The target is a Peptidase M15B domain-containing protein from Spirochaetota, possibly a single domain of it: MLERFHRENPGVGIFVRSSTRTFQDQRKIWNDKWDGTVLVNGVNLRKSIADPGKRAREILRYSSMPGTSRHHWGTDVDFNSLANSYFGKGKGKVIFDWLCAHGAEYGFCRPYTEGRQSGYNEEKWHWSYSPAAKIFLADWNKFVSGKAGTDAGAQFHGAREAWPLASLYVNSINEDCR

The starting design is a 65-residue minibinder: MNPLEFKLKLKSYIGKLLLKNGIIDEKVVKKALKVADKYEESGDYSEKSLKKAKKEVEKIIKKDS

The site is largely helical. It includes the target's aromatic Phe23, Trp73, Tyr129, Phe136 and Phe143, along with polar Gln24 and acidic Asp139. The binder meets it with two helices and the loop between them. Every structure here is computed, and every statement about binding comes from a prediction of the interface, not a measurement. Each variant is made from the incumbent, the best design so far, and compared with it.

After the Leu18Phe swap, does binding to the target go down?

Prediction: No, it stays about level, and the starting design remains the incumbent. In the binder's first helix, Leu18 only grazes the target's Tyr129, Ala132 and Phe136, and phenylalanine just brushes the first two. A new backbone hydrogen bond from binder Gly22 to target Tyr129 brings no clear benefit.

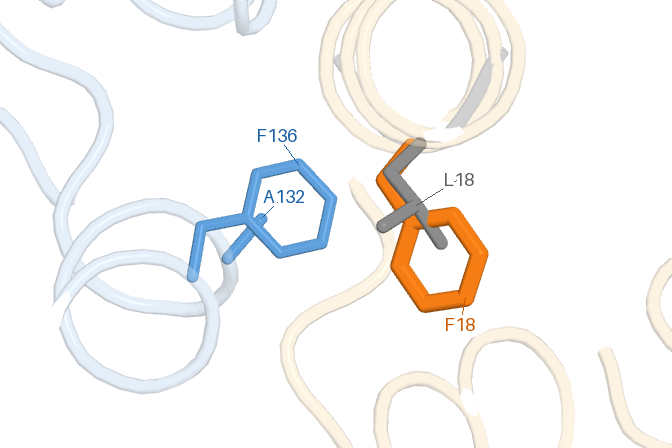
Leu18Phe, with the old side chain in gray, the new one in orange, and target Ala132 and Phe136 in blue. Each close-up shows one of several predicted models, with close polar atoms joined by dashes; the text counts only contacts that most of the models share.

Does Asn2Phe reduce how well the binder holds onto the target?

Prediction: No, the modelled hold becomes firmer, making this variant the incumbent. Asn2, in the binder's opening loop, hardly reaches target Gln155. Phenylalanine rests against both Gln155 and target Phe23, while binder Glu5 gives up its own contact with Phe23. An aromatic ring is probably a better partner for that nonpolar surface.

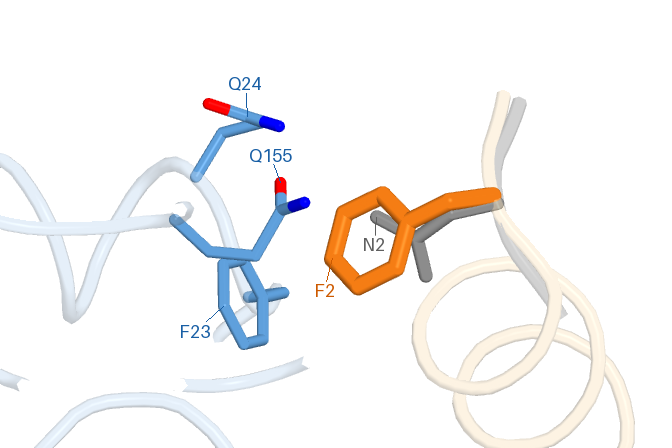
Asn2Phe beside target Phe23, Gln24 and Gln155.

How does Ile23Glu change binding?

Prediction: It erodes binding, and the swap is dropped. Ile23, in the binder's connecting loop, makes a backbone hydrogen bond to target Tyr129, whereas glutamate finds no lasting contact. Packing against target Gly74, Thr75 and Ala132 also disappears, despite gains elsewhere. Since both residues offer the same backbone, the new side chain may be changing how the loop sits.

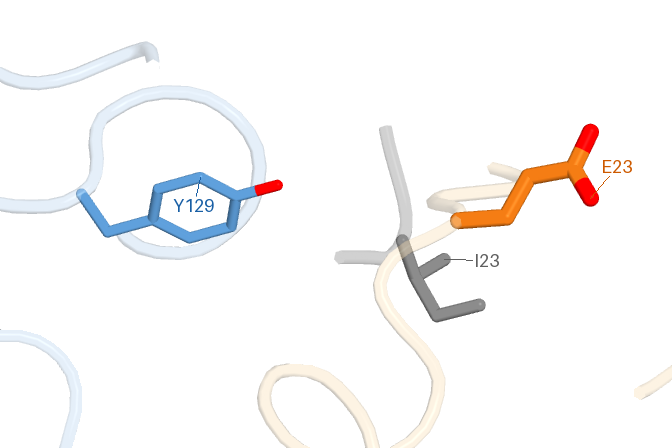
Ile23Glu beside target Tyr129.

With Lys11Met in place, does binding go down?

Prediction: No, it goes up instead, and the swap is carried forward. In the first helix, Lys11 forms a salt bridge with target Asp139, leans on target Phe136 and hydrogen-bonds to its backbone. Methionine surrenders both polar links but lies against target Trp73 as well as Phe136, and binder Leu4 now reaches target Trp163. A flexible, uncharged chain seems to suit these aromatic surroundings, perhaps because burying a charge is costly.

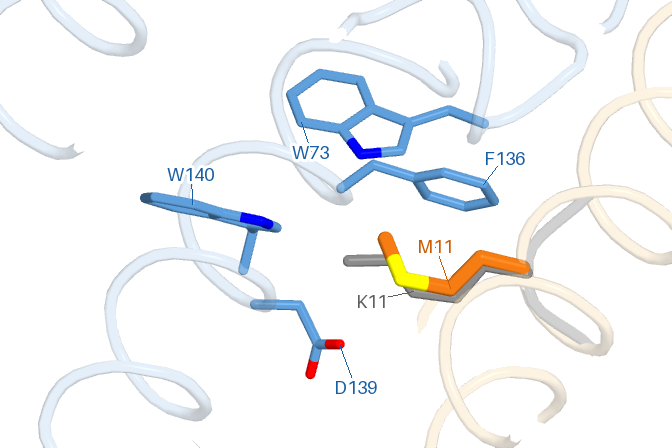
Lys11Met among target Trp73, Phe136, Asp139 and Trp140.

Does Leu19Ile/Ile24Met loosen the binder's hold?

Prediction: No, the computed hold is firmer, and both swaps join the incumbent. In the first helix, Ile19 keeps leucine's contacts with target Thr75 and Tyr129 but loses Phe108. In the loop, Met24 keeps isoleucine's contact with target Pro131 and adds Tyr106 and Tyr129. Methionine's longer reach may help, but neither swap is tested alone, so the credit belongs to the pair.

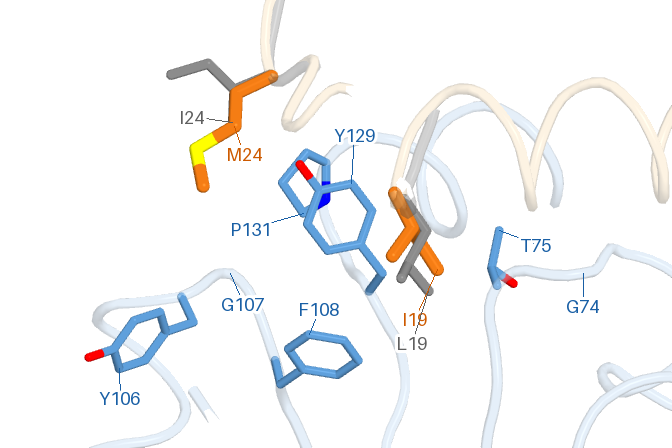
Leu19Ile/Ile24Met with target residues including Thr75, Tyr106, Phe108, Tyr129 and Pro131.

Briefly, what does Leu4Phe/Lys7Arg do to binding?

Prediction: It weakens binding, so the incumbent stands. Both positions lie in the first helix. Leu4 touches target Phe143 and Trp163, while phenylalanine leaves Trp163 and spreads across Phe23, Gly67, Trp140, Phe143, Val144 and Ala152. Arg7 preserves lysine's salt bridge to target Asp139 and its contact with Phe143. These contacts do not explain the decline, and either swap could be responsible.

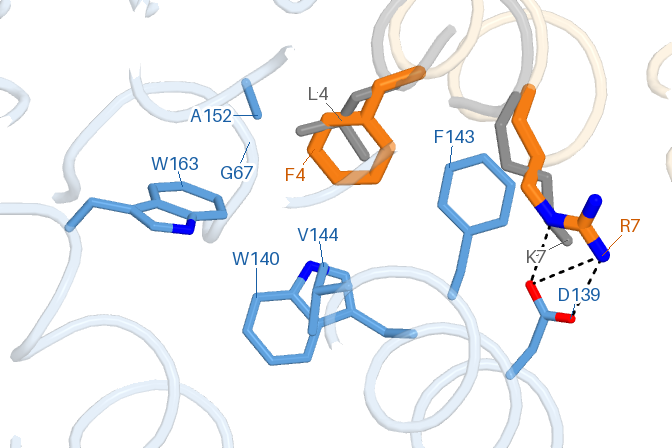
Leu4Phe/Lys7Arg with target residues including Asp139, Trp140, Phe143 and Trp163.

After Met11Lys, does binding to the target fall?

Prediction: Yes, it falls, and Met11 stays. Lysine recovers the salt bridge to target Asp139 and the hydrogen bond to the Phe136 backbone, but lets go of Trp73. Binder Leu18 and Val29 also come away from target Phe136. This reversal supports the idea that nonpolar packing is worth more here than those polar links.

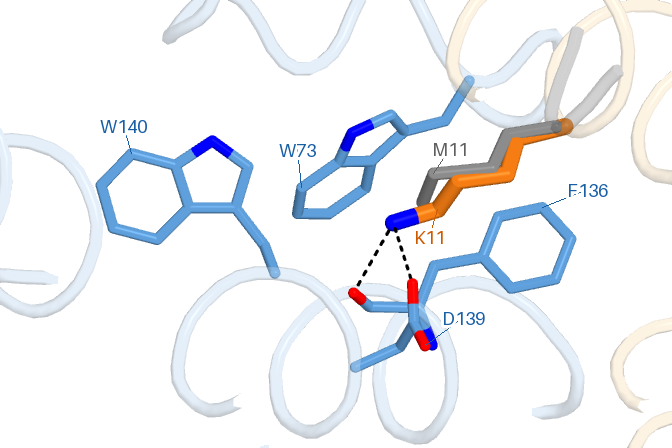
Met11Lys among target Trp73, Phe136, Asp139 and Trp140.

Does Glu5Tyr reduce the binder's grip on the target?

Prediction: Yes, the expected grip is reduced, and the variant is set aside. Glu5, in the first helix, touches target Gln24 and hydrogen-bonds to it. Tyrosine lies against Gln24 and neighbouring Phe23 without that bond. The added packing probably cannot repay the loss, especially as binder Phe2 already contacts that ring.

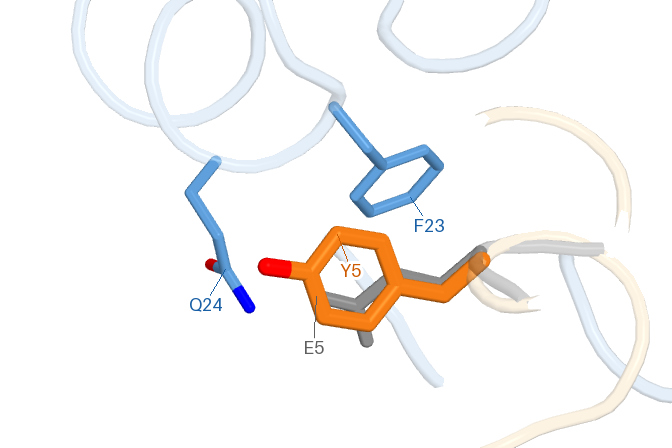
Glu5Tyr beside target Phe23 and Gln24.

How, in short, does Leu33Glu alter binding?

Prediction: It erodes binding, so Leu33 is kept. This second-helix leucine sits against target Phe136 and Asp139. Glutamate touches both too, but brings a negative charge close to the aspartate, while binder Leu18 and Val29 lose contact with target Phe136. Repulsion and disturbed packing are plausible causes.

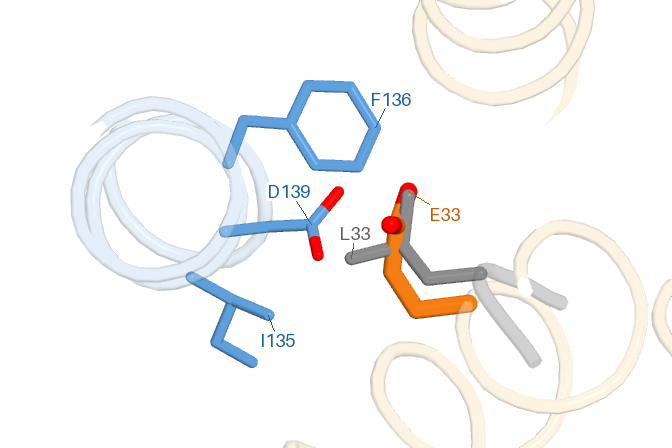
Leu33Glu beside target Ile135, Phe136 and Asp139.

Once Leu18Arg is made, does binding go down?

Prediction: Yes, it goes down sharply, and the swap is discarded. In the incumbent, Leu18 rests on target Phe136. Arginine lies against target Tyr129 and Ala132 instead. Binder Ile19 loses its contacts with target Thr75 and Tyr129, and binder Ile23 loses its backbone hydrogen bond. Since phenylalanine is tolerated here in the starting design, charge or reach seems a likelier problem than bulk alone.

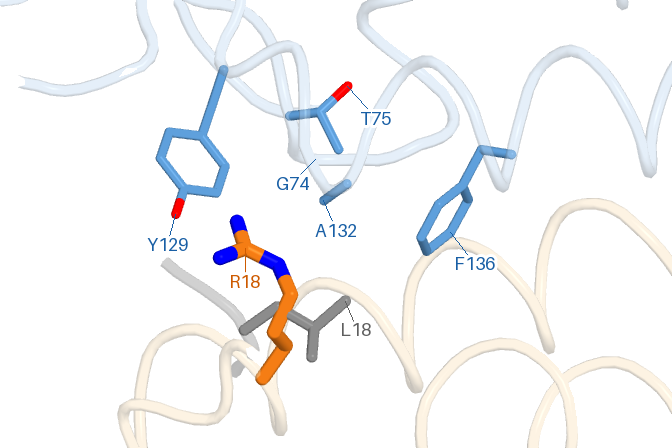
Leu18Arg among target Gly74, Thr75, Tyr129, Ala132 and Phe136.

Does Lys16Glu weaken the hold on the target?

Prediction: No, the modelled hold is essentially unaffected, and the incumbent stays. Lys16, in the first helix, leans on target Thr20, and glutamate hydrogen-bonds to the same residue. That neutral, polar partner appears to accept either charge.

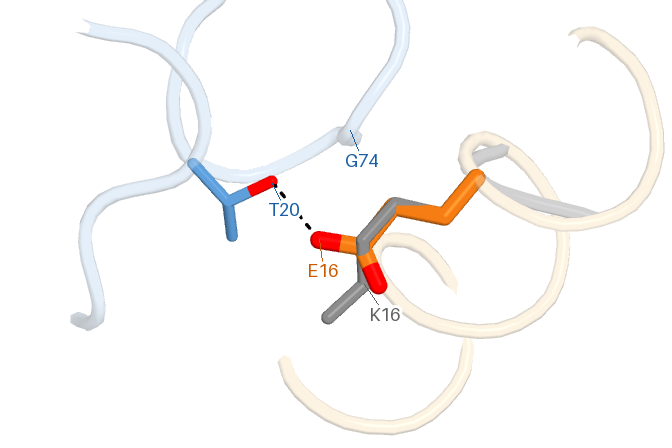
Lys16Glu beside target Thr20 and Gly74.

Put simply, how does Lys7Ile change binding?

Prediction: It erodes binding severely, and Lys7 is retained. Isoleucine still touches target Phe143 but cannot form lysine's salt bridge with Asp139. Nearby packing shifts too, with binder Leu4 leaving target Phe143 and binder Met11 meeting it. The lost charge pair is the likeliest cause, which suggests that the salt bridge from position 7 matters in a way the one from position 11 does not.

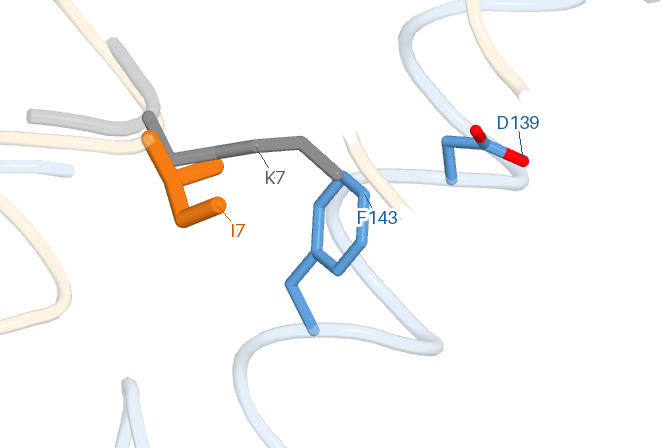
Lys7Ile beside target Asp139 and Phe143.

After Lys7Glu/Leu8Gly, does binding drop?

Prediction: Yes, it drops steeply, and neither swap is kept. Glu7 replaces the salt bridge to target Asp139 with a like charge. Leu8, next along the first helix, fits against target Gly67 and His72, whereas glycine scarcely reaches His72. Binder Phe2 and Leu4 also lose existing aromatic contacts. Repulsion, lost packing and glycine's tendency to loosen helices could all contribute, and this variant cannot separate them.

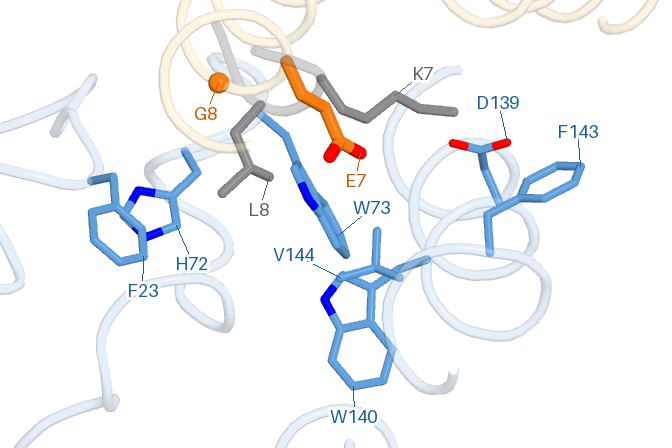
Lys7Glu/Leu8Gly with target residues including Phe23, His72, Asp139 and Phe143.

Does Lys30Arg lessen how well the binder holds on?

Prediction: No, the computed hold is about the same, leaving the incumbent in place. Lys30, in the second helix, only skims target Ile135, while arginine settles against it. The charge is unchanged, and the extra contact seems to add little.

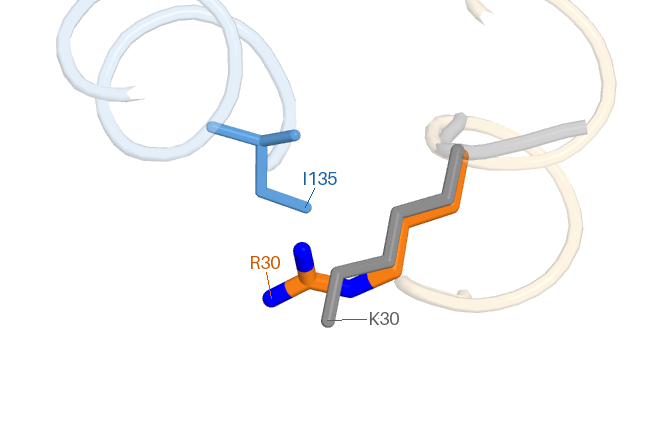
Lys30Arg beside target Ile135.

In brief, what effect does Ser12Ala have on binding?

Prediction: It leaves binding much as it is, so Ser12 remains. Either residue at this first-helix position makes only glancing contact with target Thr20, His72, Trp73 and Gly74. The serine hydroxyl apparently contributes little.

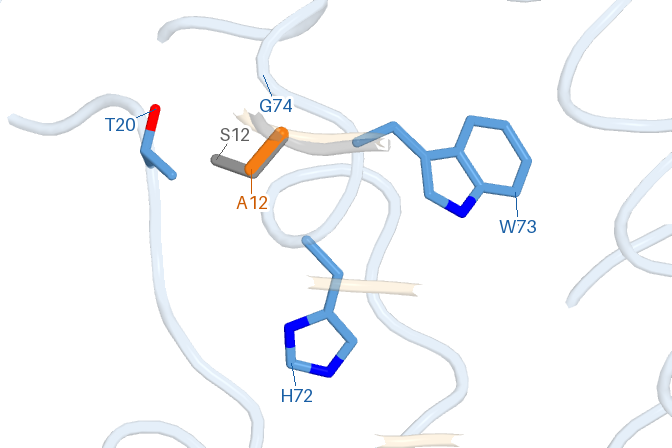
Ser12Ala among target Thr20, His72, Trp73 and Gly74.

With Lys7Val/Met11Leu, does binding to the target go down?

Prediction: Yes, it goes down a long way, and the incumbent is unchanged. Val7 keeps contact with target Phe143 but forfeits the Asp139 salt bridge. Leu11 keeps target Phe136 but misses Trp73. A new salt bridge from binder Asp37 to target Lys142 does not rescue the variant. Given the Lys7Ile result, losing the lysine may be enough to explain this, so leucine's own effect is uncertain.

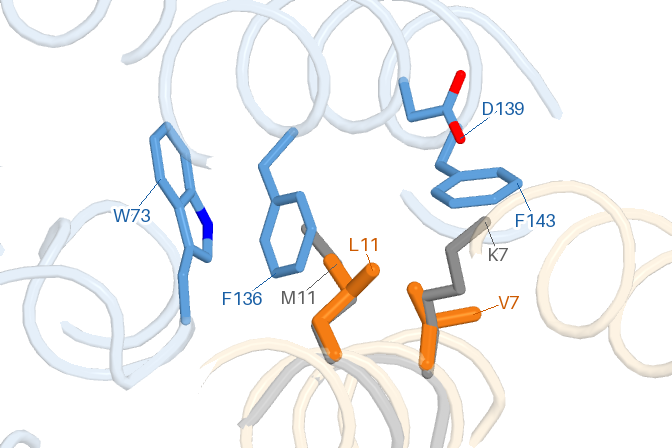
Lys7Val/Met11Leu among target Trp73, Phe136, Asp139 and Phe143.

The best design overall carries Asn2Phe/Lys11Met/Leu19Ile/Ile24Met. It is predicted to bind far better than the start, and its interface is modelled with confidence. Its sequence is: MFPLEFKLKLMSYIGKLLIKNGIMDEKVVKKALKVADKYEESGDYSEKSLKKAKKEVEKIIKKDS

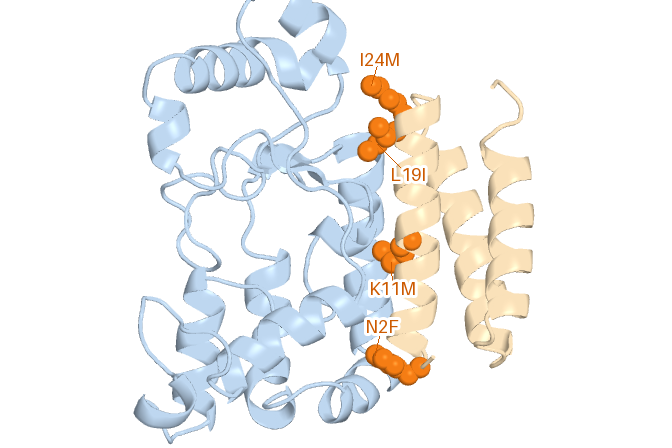
The whole final complex, with the target in pale blue, the binder in pale orange and the side chains that differ from the start as orange spheres.

For this target, the predictions favor nonpolar side chains against the site's aromatic residues. Binder position 2 does well with a ring beside target Phe23, and position 11 with methionine against target Trp73 and Phe136. Binder Ile19 and Met24 are favored as a pair around target Tyr129. Leucines at binder positions 18 and 33 help cover target Phe136, as do binder Ile14 and Val29, which go untested.

The predictions also favor a few specific polar links: a positive side chain at binder position 7 facing target Asp139, a hydrogen-bonding glutamate at position 5 facing target Gln24, and a loop that presents the backbone of binder Ile23 to target Tyr129. Binder positions 12, 16 and 30 tolerate the swaps tried there.

The changes they disfavor in the binder are a nonpolar residue at position 7, lysine at 11, arginine at 18, and glutamate at 23 or 33. Keeping binder Leu4 and Leu8 is prudent, though both are changed only in paired swaps. Extra contact alone is a poor guide, since variants with larger rings at positions 4 and 5 touch more of the target and are still predicted to bind less well.